# Reshaping a minibinder against a bacterial dehydrogenase

The target is a bacterial NAD(P)-dependent enzyme of the short-subunit alcohol dehydrogenase family. Its binding site consists mostly of loops and adjoining helices, mixing hydrophobic, polar and charged side chains.

Target sequence: MELLGRVAVITGAGSGLGRAAAIRLAKQGAQVALLDMDESRLTALADELGEDALAVQTNVADPDSVAAAIEAVLGRFGQIDVCLNAAGVATPGAITNGQESLPLETFRKVIEINLIGLFDVMRQCVTAMASNEPVDGERGVIINVSSGAWDQGQRGQAAYASSKAGVVGLTLPVARDVAKFGVRVVAIAPGLFDTSMASFLPDKVRARLEKMILQPSRLGHPEEFAALVLHIVENQYFNATTISLDAGVRMS

Starting 63-residue binder: MSKKELEELVEQAKEYLRELIKMGISPEEVGDFNDALFQLYNFAEETGDKELLELFEKFYKNN

Computed backbone of the complex, before any changes:
Amino acid sequence: MELLGRVAVITGAGSGLGRAAAIRLAKQGAQVALLDMDESRLTALADELGEDALAVQTNVADPDSVAAAIEAVLGRFGQIDVCLNAAGVATPGAITNGQESLPLETFRKVIEINLIGLFDVMRQCVTAMASNEPVDGERGVIINVSSGAWDQGQRGQAAYASSKAGVVGLTLPVARDVAKFGVRVVAIAPGLFDTSMASFLPDKVRARLEKMILQPSRLGHPEEFAALVLHIVENQYFNATTISLDAGVRMS
Amino acid sequence: MSKKELEELVEQAKEYLRELIKMGISPEEVGDFNDALFQLYNFAEETGDKELLELFEKFYKNN
């Protein structure tokens, strides 16, 4: 898909990898709908990107919030061509401390945001894509952010790893459902990235994290993630698969 | 990893968590960097360091 004049919906656009992808797609001439809980970060990014950006405060776990956001995007831009689901949370907690169980609501909340909310955004975006005029047989692409945790879960990651494994698990069945509309579905499983949160890591903690990464033995650059997102959008032969972008990191 | 190295990592992890809390960083703002935070959480679980576990609980409290 050529991005000039296309419309991208991006959840989690206010920070991290979602932000980096939003910037990259806008630089390629896309119109970007920036969805996040944090209105101030969204407004700042929208001001930076200019008239081709729309900031929409969105709680992906709230179906009414998602419906209103998609309506606003369609009202402003008239269509949706790309959907990047990068919103997520990762509340840790062991299943028990030996005295008390992990509160079930903690688990439910992670699933509601990372999996159910992702599915809600995706299903509404795909429904909008189905009405697009096809270009070279294509009406849209969905890109979902999983994590290396989906199959390399650590202590305290039962909720997070389950949600991210669910993102991997839905990829093929949704791709099968929407292939007749000319829509592709791809997941990315990122490793460890040098976002703004890494800028004040203590030296020994940073060195320990980088030592876990095989080659290159460094945190990934957010621009490397954004470049993969752009390449998936431009290359129609990516479909129904999960792509690890992790430099061979093994979480132990 | 030597015991000394692990103790230093635990102290630096506490410093990092205290800074996140002081700055008012939300768990949602951490985003995909959460996988790195889980490594620090594992230091707390492995050592049983109560202060580091309490800092994690404070940072991620459900509200």

All structures were predicted, and every binding outcome was computed from their interfaces rather than measured. Each candidate carried substitutions in the template, the best binder up to that point.

## 1. p.Glu29Tyr

The binder's loop residue Glu29 formed a salt bridge with target Arg41 but lay near the like-charged Asp38. With p.Glu29Tyr, computed binding held about level, and the template stayed. Tyrosine hydrogen-bonded to target Arg41 and packed against Ser15 and Met197, perhaps offsetting the lost salt bridge.

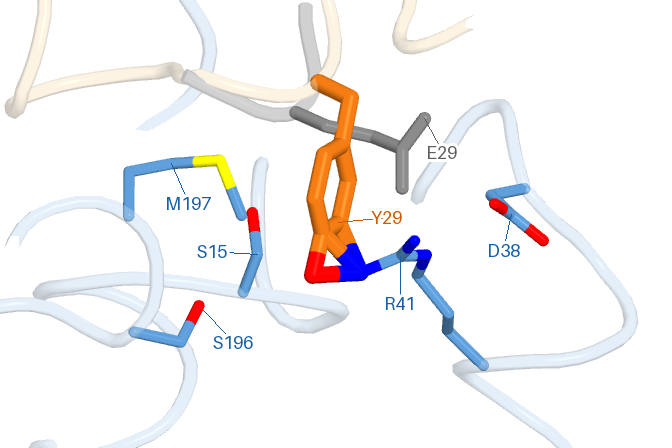
The p.Glu29Tyr substitution near target Ser15, Asp38, Arg41 and Met197, with the old side chain gray, the new one orange and target residues blue. These views use one predicted model apiece and draw its polar contacts as dashes; the text counts only contacts that most of the models share.

## 2. p.Glu8Asp and p.Asn34Arg

In the binder, Glu8 (helix 1) paired with target Lys204, and Asn34 (helix 2) rested on target Ala90. Together, these substitutions were expected to make little difference, and neither was kept. Aspartate preserved the salt bridge. Arginine hydrogen-bonded to the target's Gly88 backbone but approached the positive Lys164, so gains and costs may have cancelled.

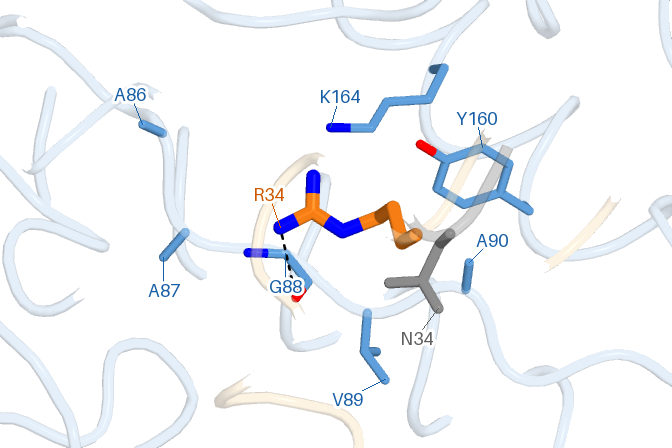
The p.Asn34Arg substitution beside target Gly88, Val89, Ala90, Tyr160 and Lys164.

## 3. p.Ala36Gly

Ala36, in the binder's helix 2, packed against target Leu209. Removing its methyl group left computed binding essentially unchanged, so alanine stayed. Glycine only grazed the target, but binder Phe33 now reached Leu209, possibly compensating.

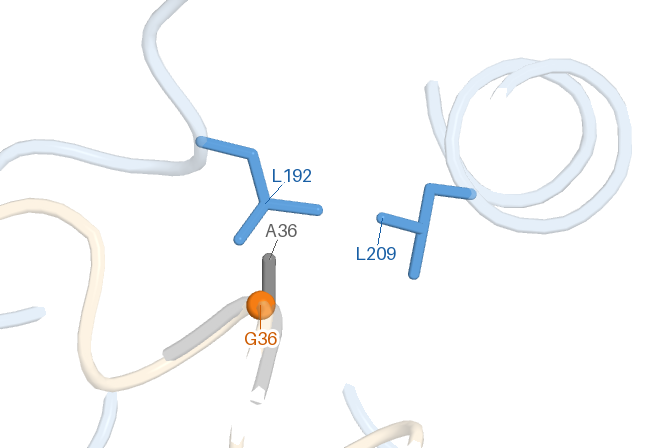
The p.Ala36Gly substitution near target Leu192 and Leu209.

## 4. p.Phe38Val and p.Phe43Trp

Both phenylalanines sat in the binder's helix 2. Phe38 contacted target Ala90, Pro92, Gly156, Gln157 and Tyr160, while Phe43 only brushed Arg208. This candidate was expected to be a stronger binder and became the template.

Valine packed against target Gln154 and Gln157, and tryptophan against Val205 and Arg208. Less bulk at 38, greater reach at 43, or both could have been responsible.

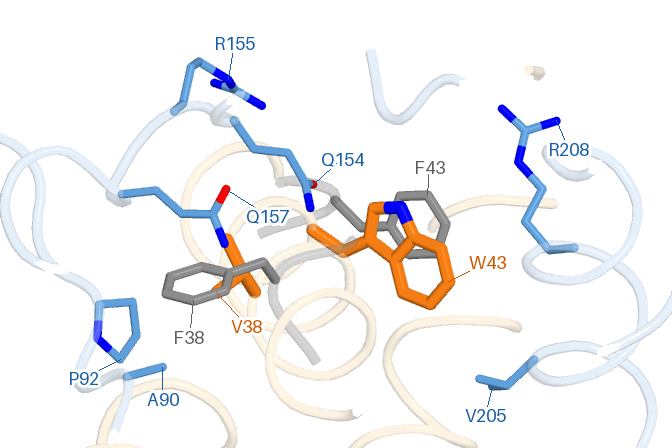
The p.Phe38Val and p.Phe43Trp substitutions among target Pro92, Gln154, Gln157, Val205 and Arg208.

## 5. p.Glu29Arg and p.Asn34Leu

Binder Glu29 still paired with target Arg41, and binder Asn34 lay on target Ala90. Computed binding went down sharply when both were replaced, and the candidate was dropped. Arginine formed a salt bridge with target Asp38 but faced the positive Arg41, while leucine packed on Val89 and Ala90. This candidate alone could not separate their effects.

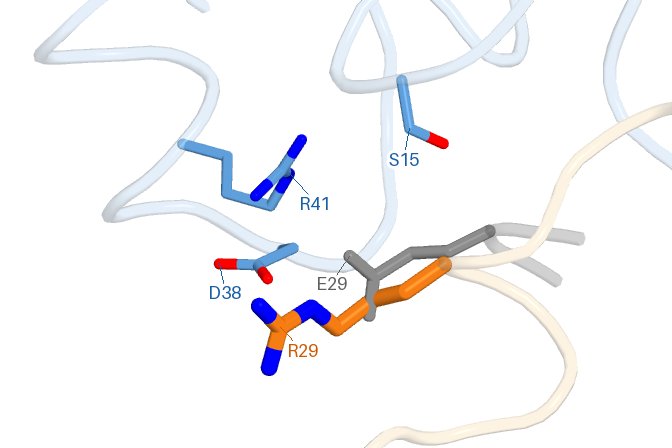
The p.Glu29Arg substitution beside target Ser15, Asp38 and Arg41.

## 6. p.Tyr16Leu and p.Glu28Lys

Tyr16, in the binder's helix 1, hydrogen-bonded to the backbone of target Met197 and packed against Phe200, Leu201 and Pro202. Binder loop residue Glu28 hardly touched the target. The pair was expected to hurt badly and was discarded. The predicted pose was too uncertain to interpret, though losing tyrosine's ring and hydroxyl was a plausible cause.

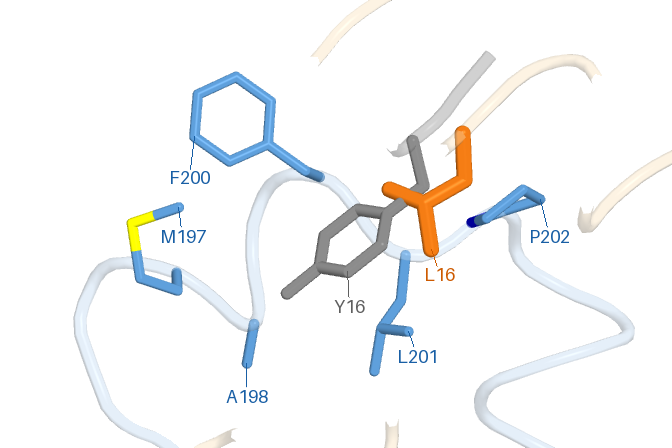
The p.Tyr16Leu substitution with target Met197, Phe200, Leu201 and Pro202.

## 7. p.Tyr16Trp and p.Glu29Arg

This candidate replaced binder Tyr16, bonded to target Met197, and binder Glu29, paired with target Arg41. It was expected to be a much weaker binder, so the template stood. Tryptophan kept the ring packing but hydrogen-bonded to the target's Phe200 backbone instead. Arginine faced target Arg41 without bridging to Asp38. Either change could have been costly.

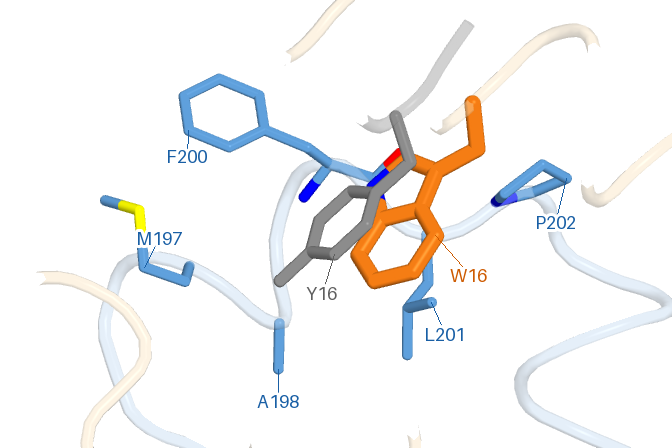
The p.Tyr16Trp substitution with target Met197, Phe200, Leu201 and Pro202.

## 8. p.Asn34Leu

Here binder Asn34, resting on target Ala90, was changed alone. Computed binding went down steeply, and asparagine was retained. Leucine added packing with target Val89, while binder Gln12 lost a hydrogen bond to the target's Lys204 backbone.

Since arginine had been tolerated in candidate 2, this position probably favored a polar side chain. Leucine could also have accounted for the decline in candidate 5.

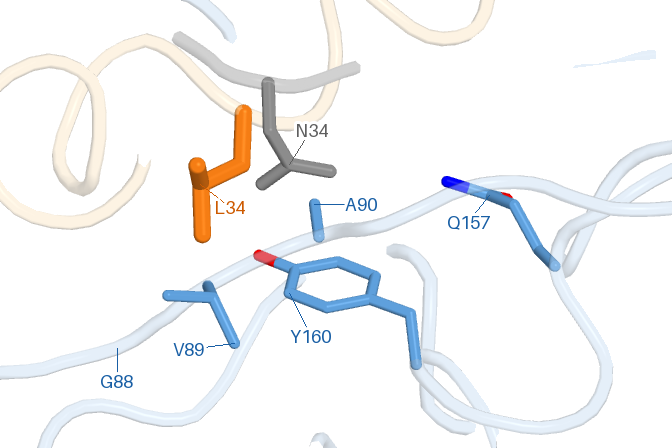
The p.Asn34Leu substitution near target Val89, Ala90, Gln157 and Tyr160.

## 9. p.Met23Lys and p.Asn42Ser

The binder's Met23 (helix 1) packed on target Phe200, and its Asn42 (helix 2) hydrogen-bonded to the target's Arg155 backbone. Together the substitutions were expected to help, and both entered the template. Lysine still lay on target Phe200, which binder Ile25 now reached too, while serine made little contact. The extra packing may have mattered, but neither substitution could be credited alone.

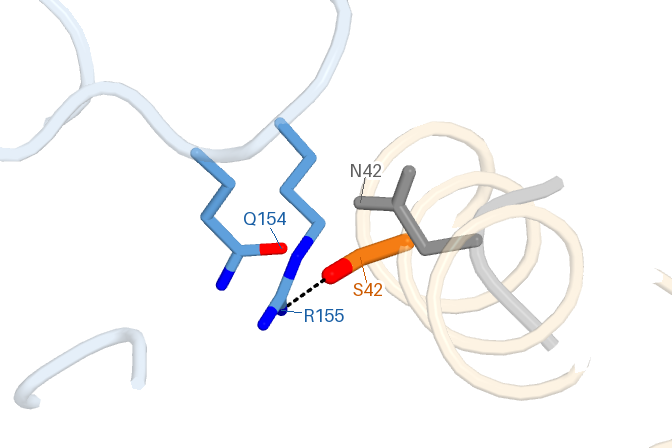
The p.Asn42Ser substitution beside target Gln154 and Arg155.

## 10. p.Leu20Val

Leu20, in the binder's helix 1, also leaned on target Phe200. With valine, computed binding went up, giving a new template. That contact survived, and binder Val30 gained one with target Met197. The shorter side chain may have let its neighbors settle closer.

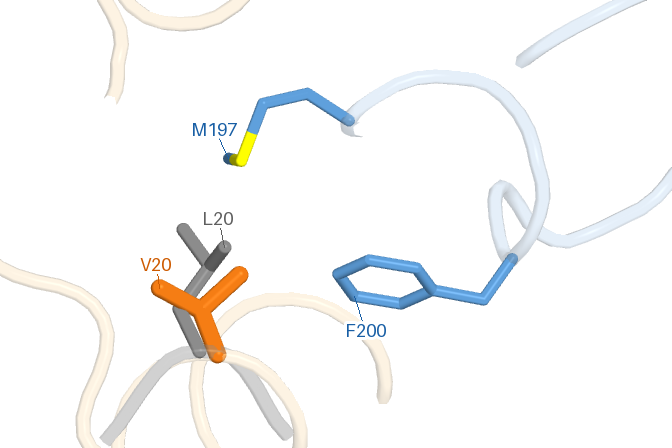
The p.Leu20Val substitution near target Met197 and Phe200.

## 11. p.Tyr60Met

Tyr60, in the binder's helix 3, covered target Ala90, Thr91 and Pro92. The methionine candidate was expected to be a weaker binder and was set aside. It lost the contact with target Ala90, as well as the salt bridge between binder Glu46 and target Arg155. A broad ring probably suited this loop better than a flexible chain.

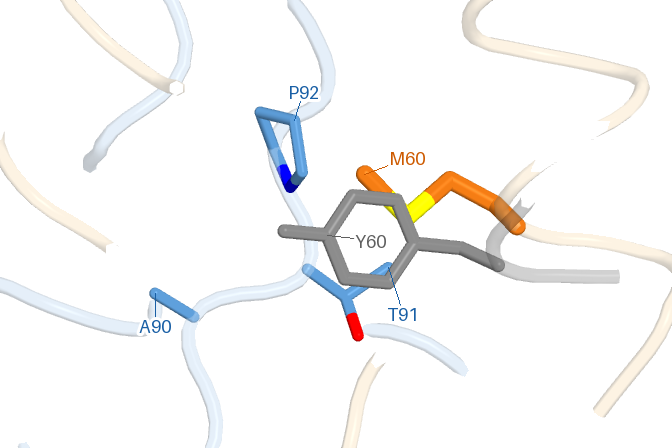
The p.Tyr60Met substitution against target Ala90, Thr91 and Pro92.

## 12. p.Glu28Ser and p.Val30Ile

In the binder's loop, Glu28 now touched target Val89, and Val30 touched target Met197. Computed binding went down with this pair, leaving the template in place. Serine made no consistent contact, whereas isoleucine stayed on Met197. Lost packing at 28 or added bulk at 30 may have outweighed small gains elsewhere.

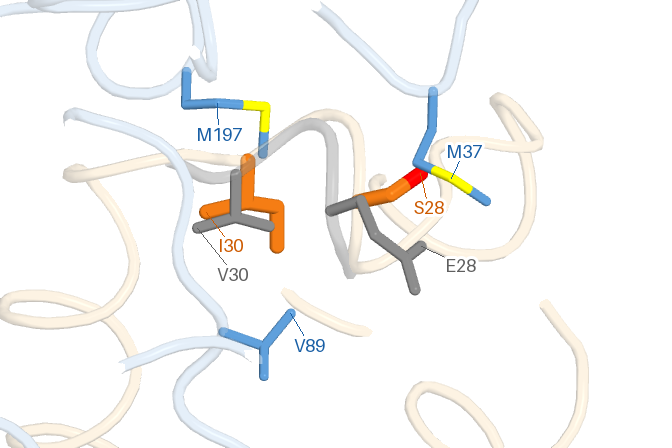
The p.Glu28Ser and p.Val30Ile substitutions near target Met37, Val89 and Met197.

## 13. p.Asn63Gln

The binder's C-terminal Asn63 scarcely reached target Lys109. Lengthening it was expected neither to help nor to hurt, and the change was not adopted. Glutamine found no lasting partner, consistent with a position outside the main interface.

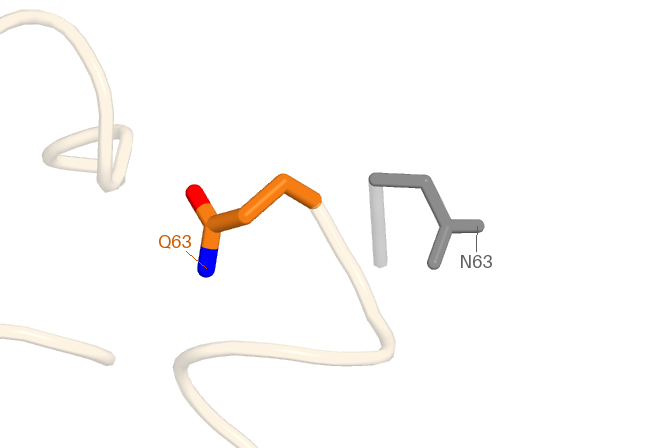
The p.Asn63Gln substitution, with the old binder laid onto the new pose and no target residue close enough to draw.

## 14. p.Val38Gly

Binder Val38 packed against target Gln157. Removing its side chain was expected to help, and this candidate became the template. Glycine itself made little contact, but the binder's Gln39 backbone gained a hydrogen bond to target Gln154, and binder Ser42 gained one to target Arg155. Although glycine usually destabilizes helices, it probably let this one approach the target loop more closely.

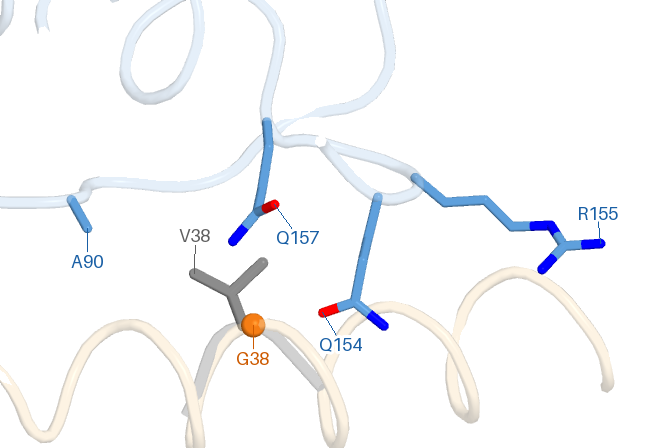
The p.Val38Gly substitution near target Ala90, Gln154, Arg155 and Gln157.

## 15. p.Glu46Trp

Glu46, in the binder's helix 2, formed a salt bridge with target Arg155. Computed binding barely moved with tryptophan, so glutamate remained. The ring packed against the same arginine, perhaps replacing the charge pair with a comparable interaction.

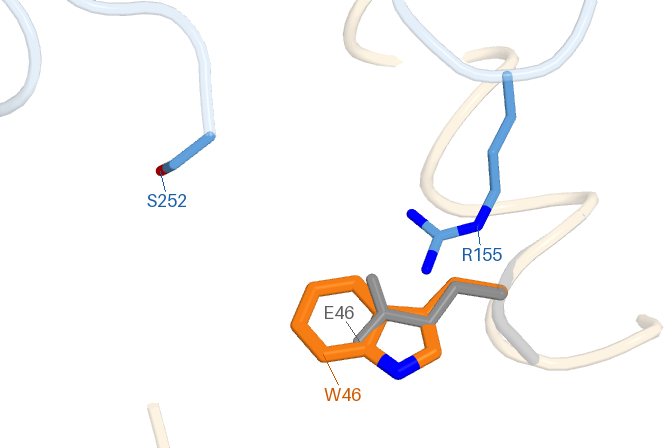
The p.Glu46Trp substitution beside target Arg155 and Ser252.

## 16. p.Leu9Lys

Leu9, in the binder's helix 1, nestled against target Lys204, Val205 and Arg208. Lysine was expected to hurt severely and was not kept. It touched only Arg208, and binder Gln12 lost its hydrogen bonds to the target backbone at Lys204 and Val205. Placing a positive charge between two basic residues likely disturbed this patch.

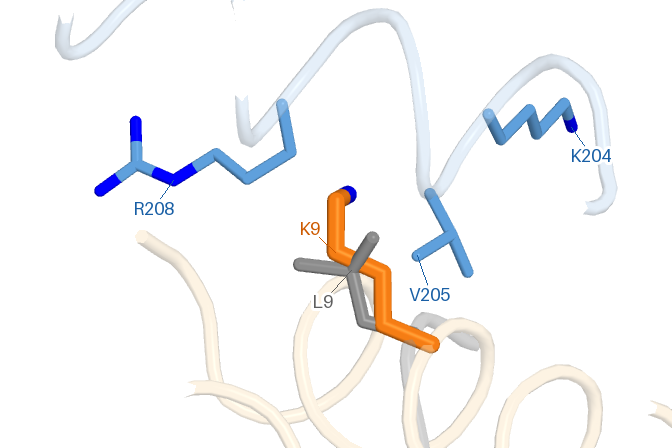
The p.Leu9Lys substitution against target Lys204, Val205 and Arg208.

## What the predictions favored

The best design was candidate 14, carrying p.Leu20Val, p.Met23Lys, p.Phe38Gly, p.Asn42Ser and p.Phe43Trp. It had a confidently predicted interface and was expected to be a much stronger binder than the starting design.

Final sequence: MSKKELEELVEQAKEYLREVIKKGISPEEVGDFNDALGQLYSWAEETGDKELLELFEKFYKNN

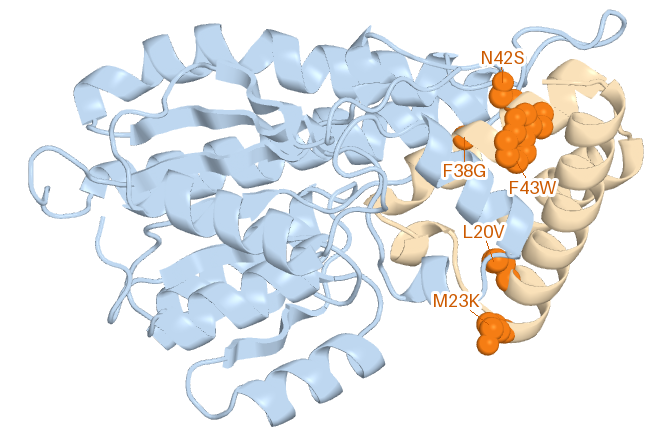
The final complex, with the target pale blue, the binder pale orange and side chains differing from the start shown as orange spheres.

The predictions favored hydrophobic cover for the target's Met197–Arg208 stretch. The binder supplied Leu9, Tyr16, a compact Val20, Phe33 and Trp43, with Gln12 hydrogen-bonding to the target backbone. Support for Tyr16 and Trp43 came only from paired substitutions, and Phe33 and Gln12 were never varied.

Against the target loops, the models preferred a polar residue at binder position 34, an aromatic ring at 60 and glycine at 38, which apparently left room for binder Gln39 and Ser42 to bond with target Gln154 and Arg155. The salt bridges from binder positions 29 and 46 could each give way to an aromatic contact at little predicted cost.

The predictions argued against lysine at binder position 9, leucine at 34, methionine at 60 and bulk at 38. Arginine at 29 appeared only in poorly faring candidates, but was never tried alone.